# Changing a nanobody against a DUF3108 domain protein

The target is a DUF3108 domain-containing protein from Streptosporangiaceae.

Target sequence: MSSRYRHGVIHYMGDGVGVRGREEWTLTAAEDGTRTLRAHCRMFDTDIERDVVHTASAGFRPLRSFVSHRVGGAFLGEGWFVFGEDTLESELLLRDEGRVSQRVPLAGPPPFFVPHAVCCDAWIVPAYDLAAGGPQPLTGGFRSSPRPNGATGPYADELGDLTATLVGEETITVPAGTFPTRHFLLTSDGGAEEHLWTSTDGDWLLIRLRSDRLSSSYELVELRDGG

Starting nanobody, numbered sequentially along the chain: QVQLQESGGGLVQPGGSLRLSCSASGSSISTYNLGWYRQALGKQRELVANIKSTGRIYYIDSVKGRFTISRDNAKNMVYLQMNSLKPEDTAVYFCNAIDMPSETEKGFVRYWGQGTQVTVSS

This is the structural model for those sequences.
């Protein structure tokens, strides 16, 4: 199987403000089944910028990531994350703390990692068992920042409980086109809900994401396939 | 808490120019990120330009090279110079300020003016 390359753009939308940010991403699917998302993320109003490289196994388990943050044009931090069976290891350079290492014991391989590039949020849901259906806990996931805007660290931060439910399959239209999707409801501690529509083509691309808690939505506005 | 008031809108022919002003009161704007948004009839509000407290500037592609945002912290003012105006620039223009308190998990609060109409001839 030869490598595959895809490119997309997601608009970050705020209620009452329209487009407030943009994420340009690329996907490389390697012959060994691994997939790497690379993203450059910008929030125009708060001046947050993020660069992400996130690699997952053929089964969409996180393998390794890199995250770098700037706010107001100033470097805040960056780091590498390596996901083993028993440990998550990080090597960080933080503006205020210098070089920092983490070694986090794991009960088992994490089902996902959220590096705060929205295209990577779609890779939460491959851990959902489609055959079983119904609400399912997805436990042991990690993120690179506890803040919703991703503007701390980065460092390994374990998420609390997350429940995923497949609402159904539906065809939706976004500026990038019309796509068959799987529509998931994600419910976190405190009852906050997000809706996630992912592609059904095996790459689990983000087509749309809606967060009522954050008064925000995200839509794919460009998609290009390459050779 | 800041209050914002826009001025400078009006009717202009294609290719013309207008300068919008936004006067802030209640707080100094020196730590705010400031911006201009617009809303055309029947459309959603969209960002046009902003200028951060650091001085960094962003423009949407459709206005880049034609519009210039600036701020005067001493006078508590933000401006939008609009040149080479086109009919598609017709909209109500809103001044916006973002206060980014460092202590909140959300990271910012938005403030809006009431808007000023810009009409590029028809």
């Amino acid at each position: 199987m030869s490598s595959r390359y895809r490119h997309g753009v997601i608009h970050y939308m705020g209620d009452g403000v329209g487009v407030r940010g943009r994420e340009e991403w690329t996907l490389t699917a390697a012959e060994d089944g691994t997939r790497t998302l690379r993203a450059h993320c910008r929030m125009f109003d708060t001046d947050i910028e993020r660069d992400v490289v996130h690699t997952a196994s053929a089964g969409f388990r996180p393998l390794r990531s890199f995250v770098s943050h700037r706010v107001g044009g100033a470097f805040l931090g960056e780091g590498w994350f390596v996901f083993g069976e028993d440990t998550l290891e990080s090597e960080l350079l933080l503006r205020d703390e210098g070089r920092v290492s983490q070694r986090v014991p794991l009960a088992g391989p994490p089902p996902f990692f959220v590096p705060h590039a929205v295209c990577c949020d779609a890779w939460i849901v491959p851990a959902y068992d489609l055959a079983a259906g119904g609400p399912q806990p997805l436990t042991g996931g990690f993120r690179s920042s506890p803040r919703p805007n991703g503007a701390t660290g980065p460092y390994a931060d374990e998420l609390g409980d997350l429940t995923a439910t497949l609402v159904g399959e539906e065809t939706i239209t976004v500026p990038a086109g019309t796509f068959p999707t799987r529509h998931f409801l994600l419910t976190s501690d405190g009852g906050a809900e997000e809706h996630l529509w992912t592609s059904t083509d095996g790459d689990w691309l983000l087509i749309r994401l809606r967060s009522d808690r954050l008064s925000s939505s995200y839509e794919l506005v460009e998609l290009r396939d390459g050779g | 808490q800041v209050q914002l008031q826009e001025s400078g809108g009006g009717l202009v022919q294609p290719g013309g120019s207008l300068r919008l002003s936004c006067s802030a009161s209640g707080s100094s704007i020196s730590t705010y990120n400031l911006g201009w948004y617009r809303q055309a009839l029947g459309k959603q509000r969209e960002l046009v330009a902003n200028i951060k407290s650091t001085g960094r500037i962003y423009y949407i592609d459709s206005v880049k090279g034609r519009f210039t945002i600036s701020r005067d912290n001493a006078k508590n003012m933000v401006y939008l110079q609009m040149n080479s105006l086109k009919p598609e620039d017709t909209a109500v223009y809103f001044c916006n300020a973002i206060d980014m308190p460092s202590e909140t998990e959300k990271g910012f609060v938005r403030y809006w003016g009431q808007g000023t109409q810009v009409t590029v001839s028809s």

All structures and binding outcomes here are computed predictions, with nothing measured in the lab.

1. With R to L at position 56 in place, the binder appears to underperform the parent by a wide margin. In the parent, this CDR2 arginine forms salt bridges with the target's D47 and E49 and lies against its G72 and G73. Leucine is shorter and uncharged, and the model can no longer place the binder reliably. Losing the charge pairing is a likely cause, and the parent stays.

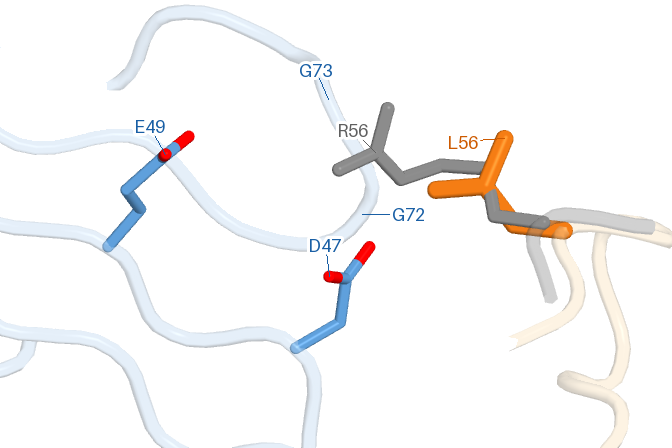
R to L at binder position 56 near target D47, E49, G72 and G73, with the old side chain gray, the new one orange and target residues blue. Each close-up shows one of several predicted models, with close polar atoms joined by dashes; the text goes by what most predictions agree on, which may be fewer bonds.

2. In this model, N to Q at position 33, Y to Q at 58 and T to I at 104 appear to leave the binder much worse at binding. The parent's N33, in CDR1, hydrogen-bonds to the backbone of target D45, while its Y58, in CDR2, rests on target F44. Its T104, in CDR3, has no consistent partner. Glutamine may overreach at 33 or miss the ring contact at 58, but the variant has no dependable structure to check. All three are dropped.

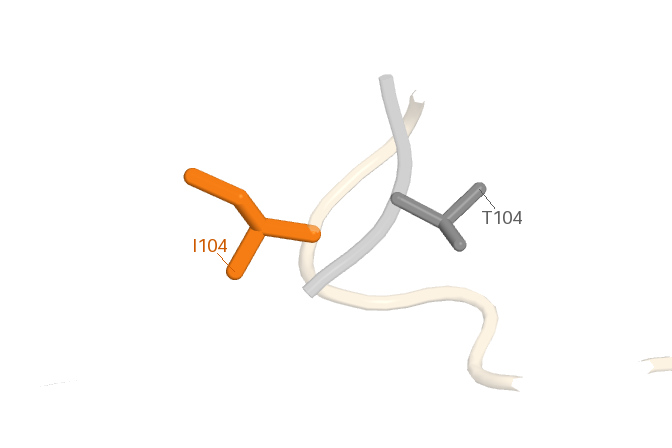
T to I at binder position 104, overlaid on the parent's pose, with no target residue near enough to draw.

3. With R to N at position 56, G to M at 107 and R to G at 110 applied, binding is presumably much reduced. The binder shifts on the target. Its N56 hydrogen-bonds to target D47 and the backbone of G72, but arginine's salt bridges are gone. In CDR3, G110 gives up a salt bridge to target D45 and contact with V17, while M107 only grazes target L214. Binder K52 gains a salt bridge to D47, apparently too little compensation, so the parent stands.

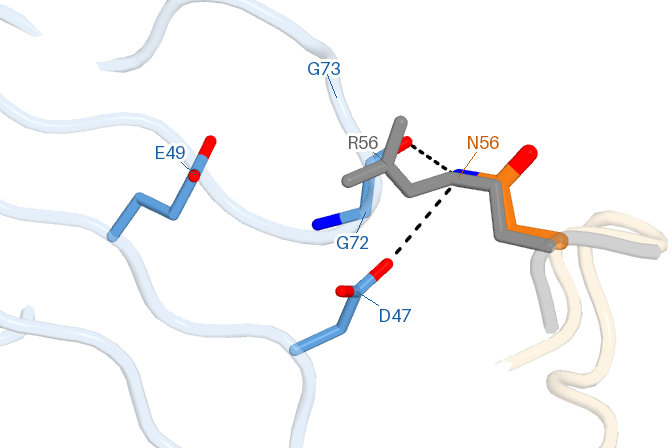
R to N at binder position 56, with target D47, E49, G72 and G73.

4. Here's my read on T to S at position 54, Y to E at 58 and I to M at 98: probably a large loss in affinity. The parent's T54, in CDR2, just brushes target G72, and its I98, in CDR3, sits against target D45. Glutamate at 58 puts a charge where a ring met the target's hydrophobic F44, a plausible mismatch. The variant's placement is uncertain and the changes can't be separated, so none is kept.

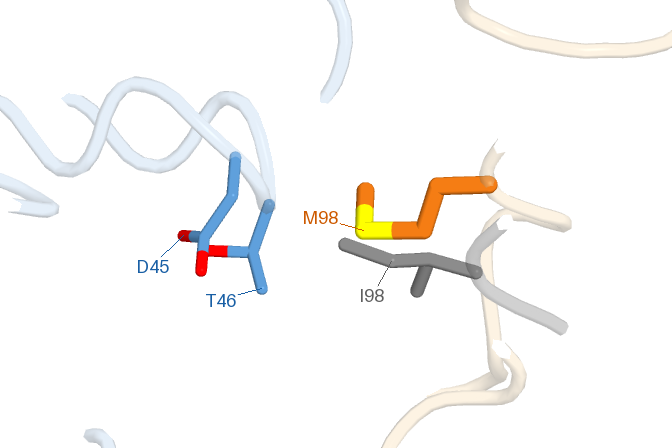
I to M at binder position 98, with target D45 and T46.

5. Summary for R to Y at position 56 and G to W at 107: a major predicted setback. Tyrosine can hydrogen-bond, but it cannot replace the binder's salt bridges to target D47 and E49. Tryptophan adds bulk where the parent's glycine makes no lasting contact. No convincing complex emerges, and the parent is retained.

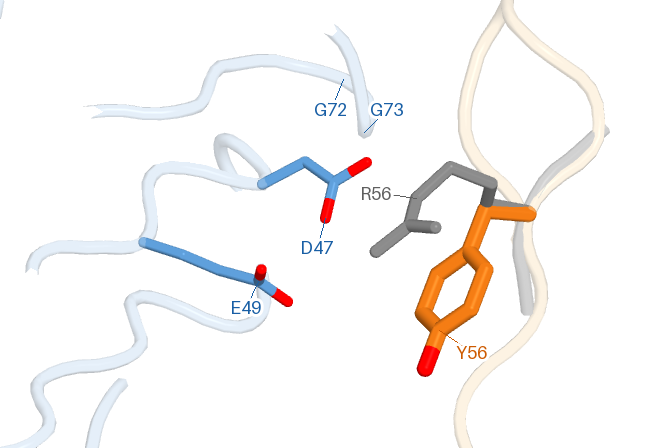
R to Y at binder position 56, overlaid on the parent's pose, with target D47, E49, G72 and G73.

6. The computed binding call for R to A at position 56, Y to L at 58 and F to Y at 108 is a large loss. Alanine removes the charge facing the target's acidic pair, and leucine removes the ring beside target F44. In CDR3, the parent's F108 lies against target R20 and T46. With the binding mode unresolved, the effect of adding a hydroxyl there is unknown. Nothing carries forward.

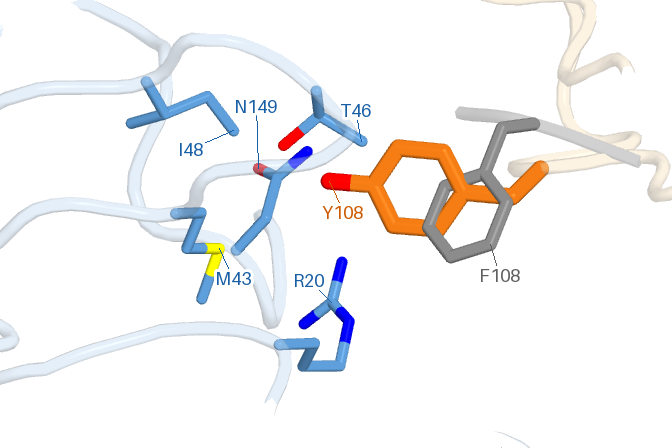
F to Y at binder position 108, overlaid on the parent's pose, with target R20, M43, T46, I48 and N149.

7. With Y to S at position 58, F to W at 108 and R to L at 110 in place, the binder appears to fall far short of the parent. Serine offers target F44 little surface, and tryptophan needs more room beside target T46. Leucine at 110 would ease the like-charge encounter with target R20, but it forfeits the salt bridge to D45. Any of these could matter, since the model finds no trustworthy fit. The parent remains.

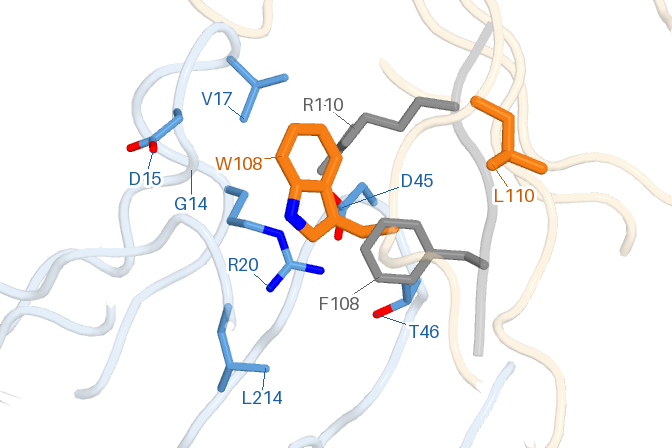
F to W at binder position 108 and R to L at 110, overlaid on the parent's pose, with target G14, D15, V17, R20, D45, T46 and L214.

8. In this model, T to V at position 54 and R to V at 56 appear to leave the binder far worse at binding. The first roughly preserves the shape of a residue that hardly meets target G72. The second removes the reach and charge that engage target D47 and E49. There is no reliable pose, but the first variant makes position 56 the stronger suspect. Both are discarded.

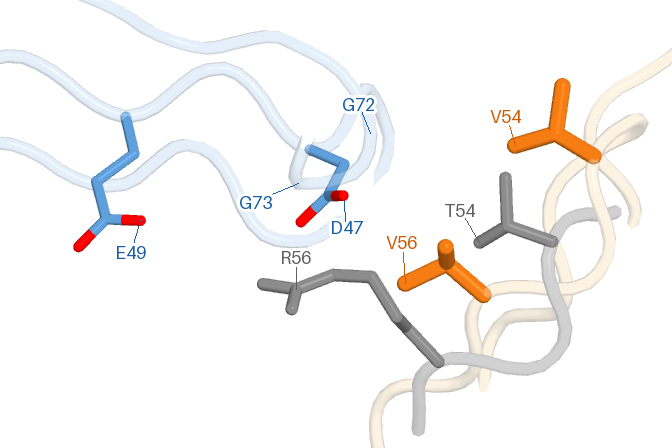
R to V at binder position 56 and T to V at 54, with target D47, E49, G72 and G73.

9. With Y to W at position 58, I to Y at 98 and T to S at 104 applied, binding is presumably sharply reduced. Tryptophan keeps an aromatic ring available for target F44, but a larger one, and tyrosine adds bulk beside target D45. Position 104 has no regular contact to lose. Crowding is possible, though the predicted complex is too uncertain to show it. The parent is kept.

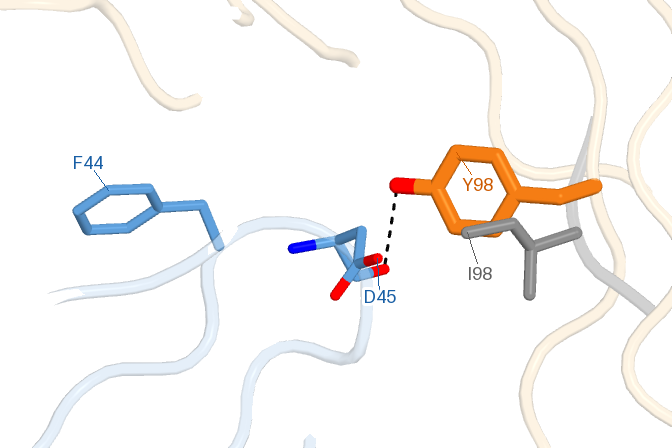
I to Y at binder position 98, with target F44 and D45.

10. Here's my read on N to T at position 50, T to P at 54 and G to F at 107: probably a gain in affinity. In CDR2, T50 preserves asparagine's hydrogen bond to the backbone of target F44. P54 loses the faint touch on target G72, and F107, like the glycine, finds no stable partner. Elsewhere, binder N33 gains a hydrogen bond to the backbone of target T46, and binder E103 forms a salt bridge with target R95. Meanwhile, binder K52 loses its bond to F44's backbone, both K52 and R56 pack less against D47, and R56 nears the target's positive R42. The benefit may come indirectly through loop shape, with no single change earning the credit. This variant becomes the parent.

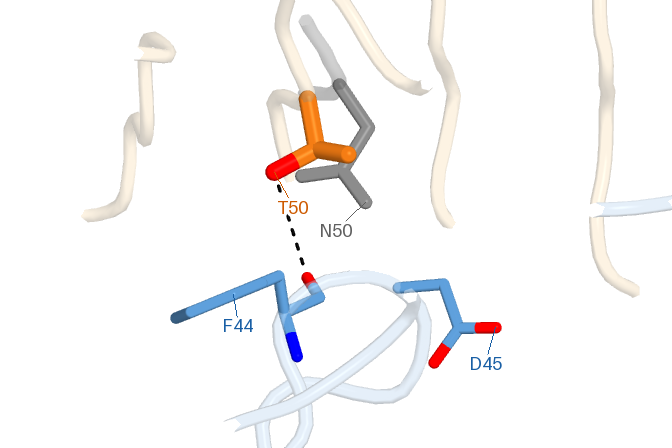
N to T at binder position 50, with target F44 and D45.

11. Summary for Y to G at position 58 and I to L at 98: a severe predicted setback. Glycine removes the whole side chain that meets target F44. Leucine moves the branch point of a residue that now rests on target D45 and T46. The lost ring looks like the bigger disruption, but the model offers no firm arrangement to confirm it. Neither is kept.

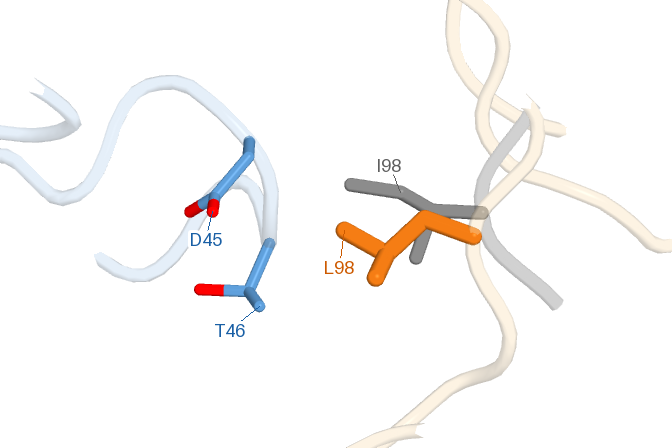
I to L at binder position 98, with target D45 and T46.

12. The computed binding call for T to D at position 104 is a gain. The parent's threonine now lies against target R147, whereas aspartate only skims target P148 and N149. Binder R56 also regains its close fit against target D47. A negative charge near R147 could help, but no salt bridge appears there in this variant, so the local contacts don't fully explain the result. D104 joins the parent.

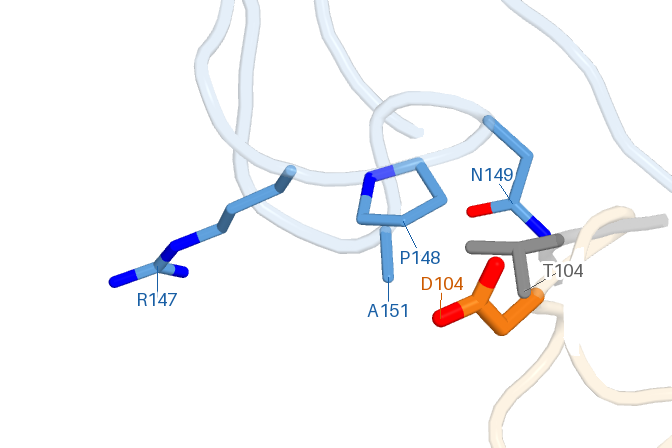
T to D at binder position 104, with target R147, P148, N149 and A151.

13. With Y to V at position 58 in place, the binder appears to do far worse than the parent, and it no longer settles into a credible pose. This variant isolates position 58. Valine is hydrophobic, but it probably lacks the reach and flat face that tyrosine presents to target F44. Y58 stays.

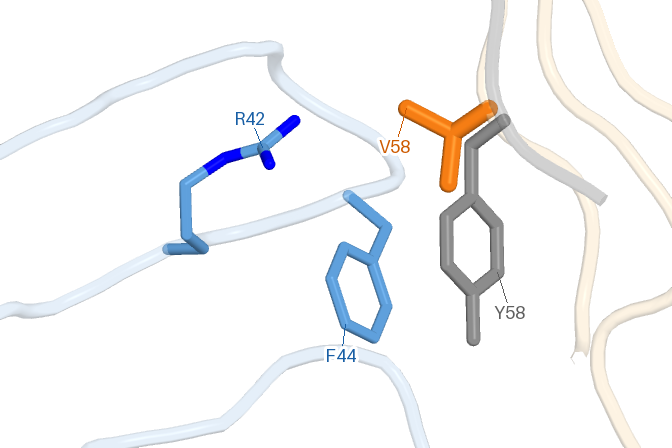
Y to V at binder position 58, with target R42 and F44.

14. In this model, R to K at position 56 and Y to F at 58 appear to leave the binder much worse at binding. Lysine keeps the charge but lacks arginine's broad, forked tip for engaging target D47 and E49. Phenylalanine keeps the ring for target F44 but loses the hydroxyl. With no dependable complex, I can't say which matters, only that charge and aromaticity seem insufficient. The parent holds.

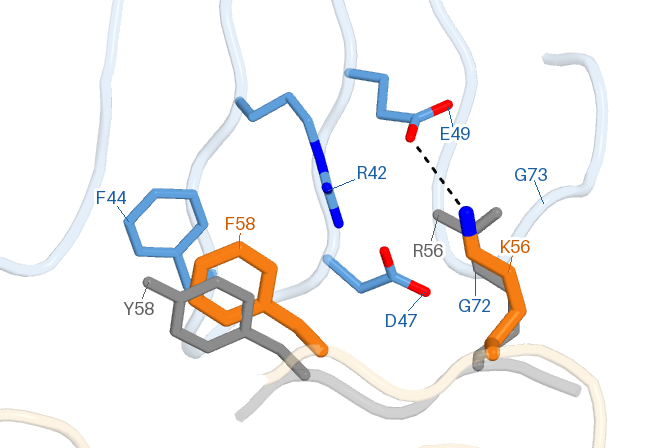
R to K at binder position 56 and Y to F at 58, with target R42, F44, D47, E49, G72 and G73.

15. With T to N at position 50 and K to S at 52 applied, binding is presumably enhanced. The restored N50 keeps the hydrogen bond to target F44's backbone and adds contact with D45. In CDR2, K52 was only grazing target D47, while S52 sits against it and hydrogen-bonds to it. A short hydroxyl side chain may fit there better than a long charged one, though neither change is tested alone. Binder P54 and framework Y37 also settle against target G72 and V17 respectively, while binder N33 loses some contact with target T46. Both changes carry forward.

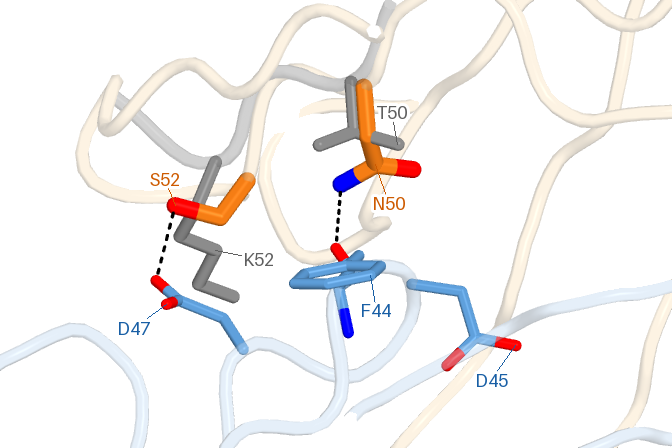
T to N at binder position 50 and K to S at 52, with target F44, D45 and D47.

16. Here's my read on P to T at position 54 and S to P at 102: probably no real difference in affinity. T54 trades proline's contact with target G72 for a hydrogen bond to that residue's backbone. Position 102, in CDR3, stays clear of the target either way, and binder E103 loses contact with target V71. These small shifts may cancel, and the parent is unchanged.

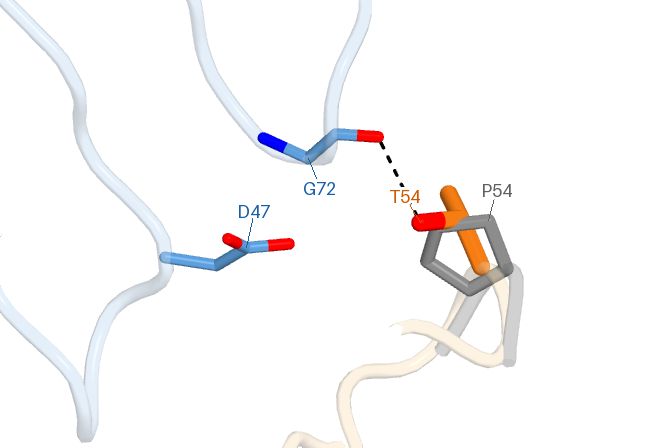
P to T at binder position 54, with target D47 and G72.

The best design is variant 15, which has a confidently modelled interface and is predicted to bind far better than the start. It carries K to S at position 52, T to P at 54, T to D at 104 and G to F at 107.

Final sequence: QVQLQESGGGLVQPGGSLRLSCSASGSSISTYNLGWYRQALGKQRELVANISSPGRIYYIDSVKGRFTISRDNAKNMVYLQMNSLKPEDTAVYFCNAIDMPSEDEKFFVRYWGQGTQVTVSS

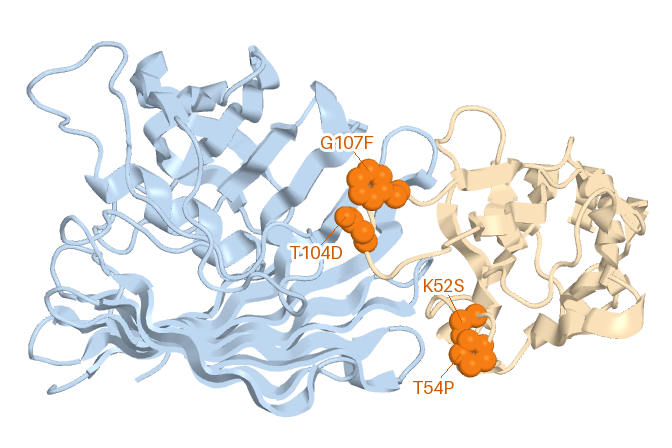
The final complex, with the target pale blue, the binder pale orange and side chains that differ from the start as orange spheres.

The predictions favor a binder that grips the target's F44 to E49 stretch. The clearest preferences are binder R56, pairing with target D47 and E49, and binder Y58, meeting target F44 alongside framework L47. Every variant replacing R56 or Y58 is predicted to be much worse, including a single change at each. Around them, the favored design uses compact polar residues: N33 and N50 bond to the target's backbone, and S52 to target D47. Position 54 appears to accept proline or threonine.

In the final model, CDR3 supplies complementary charges. Binder E103 pairs with target R95, D104 now with R147, E105 with R20 and R50, and R110 with D45. The binder's hydrophobic I98, M100 and F108 gather around target T46, while its framework Y37 and W112 cover target V17.

Above all, the predictions argue against replacing binder R56 or Y58, and even the conservative pair of lysine and phenylalanine fares badly. Changes at binder positions 33, 98, 108 and 110 occur only alongside changes at 56 or 58, so their own tolerance remains unknown.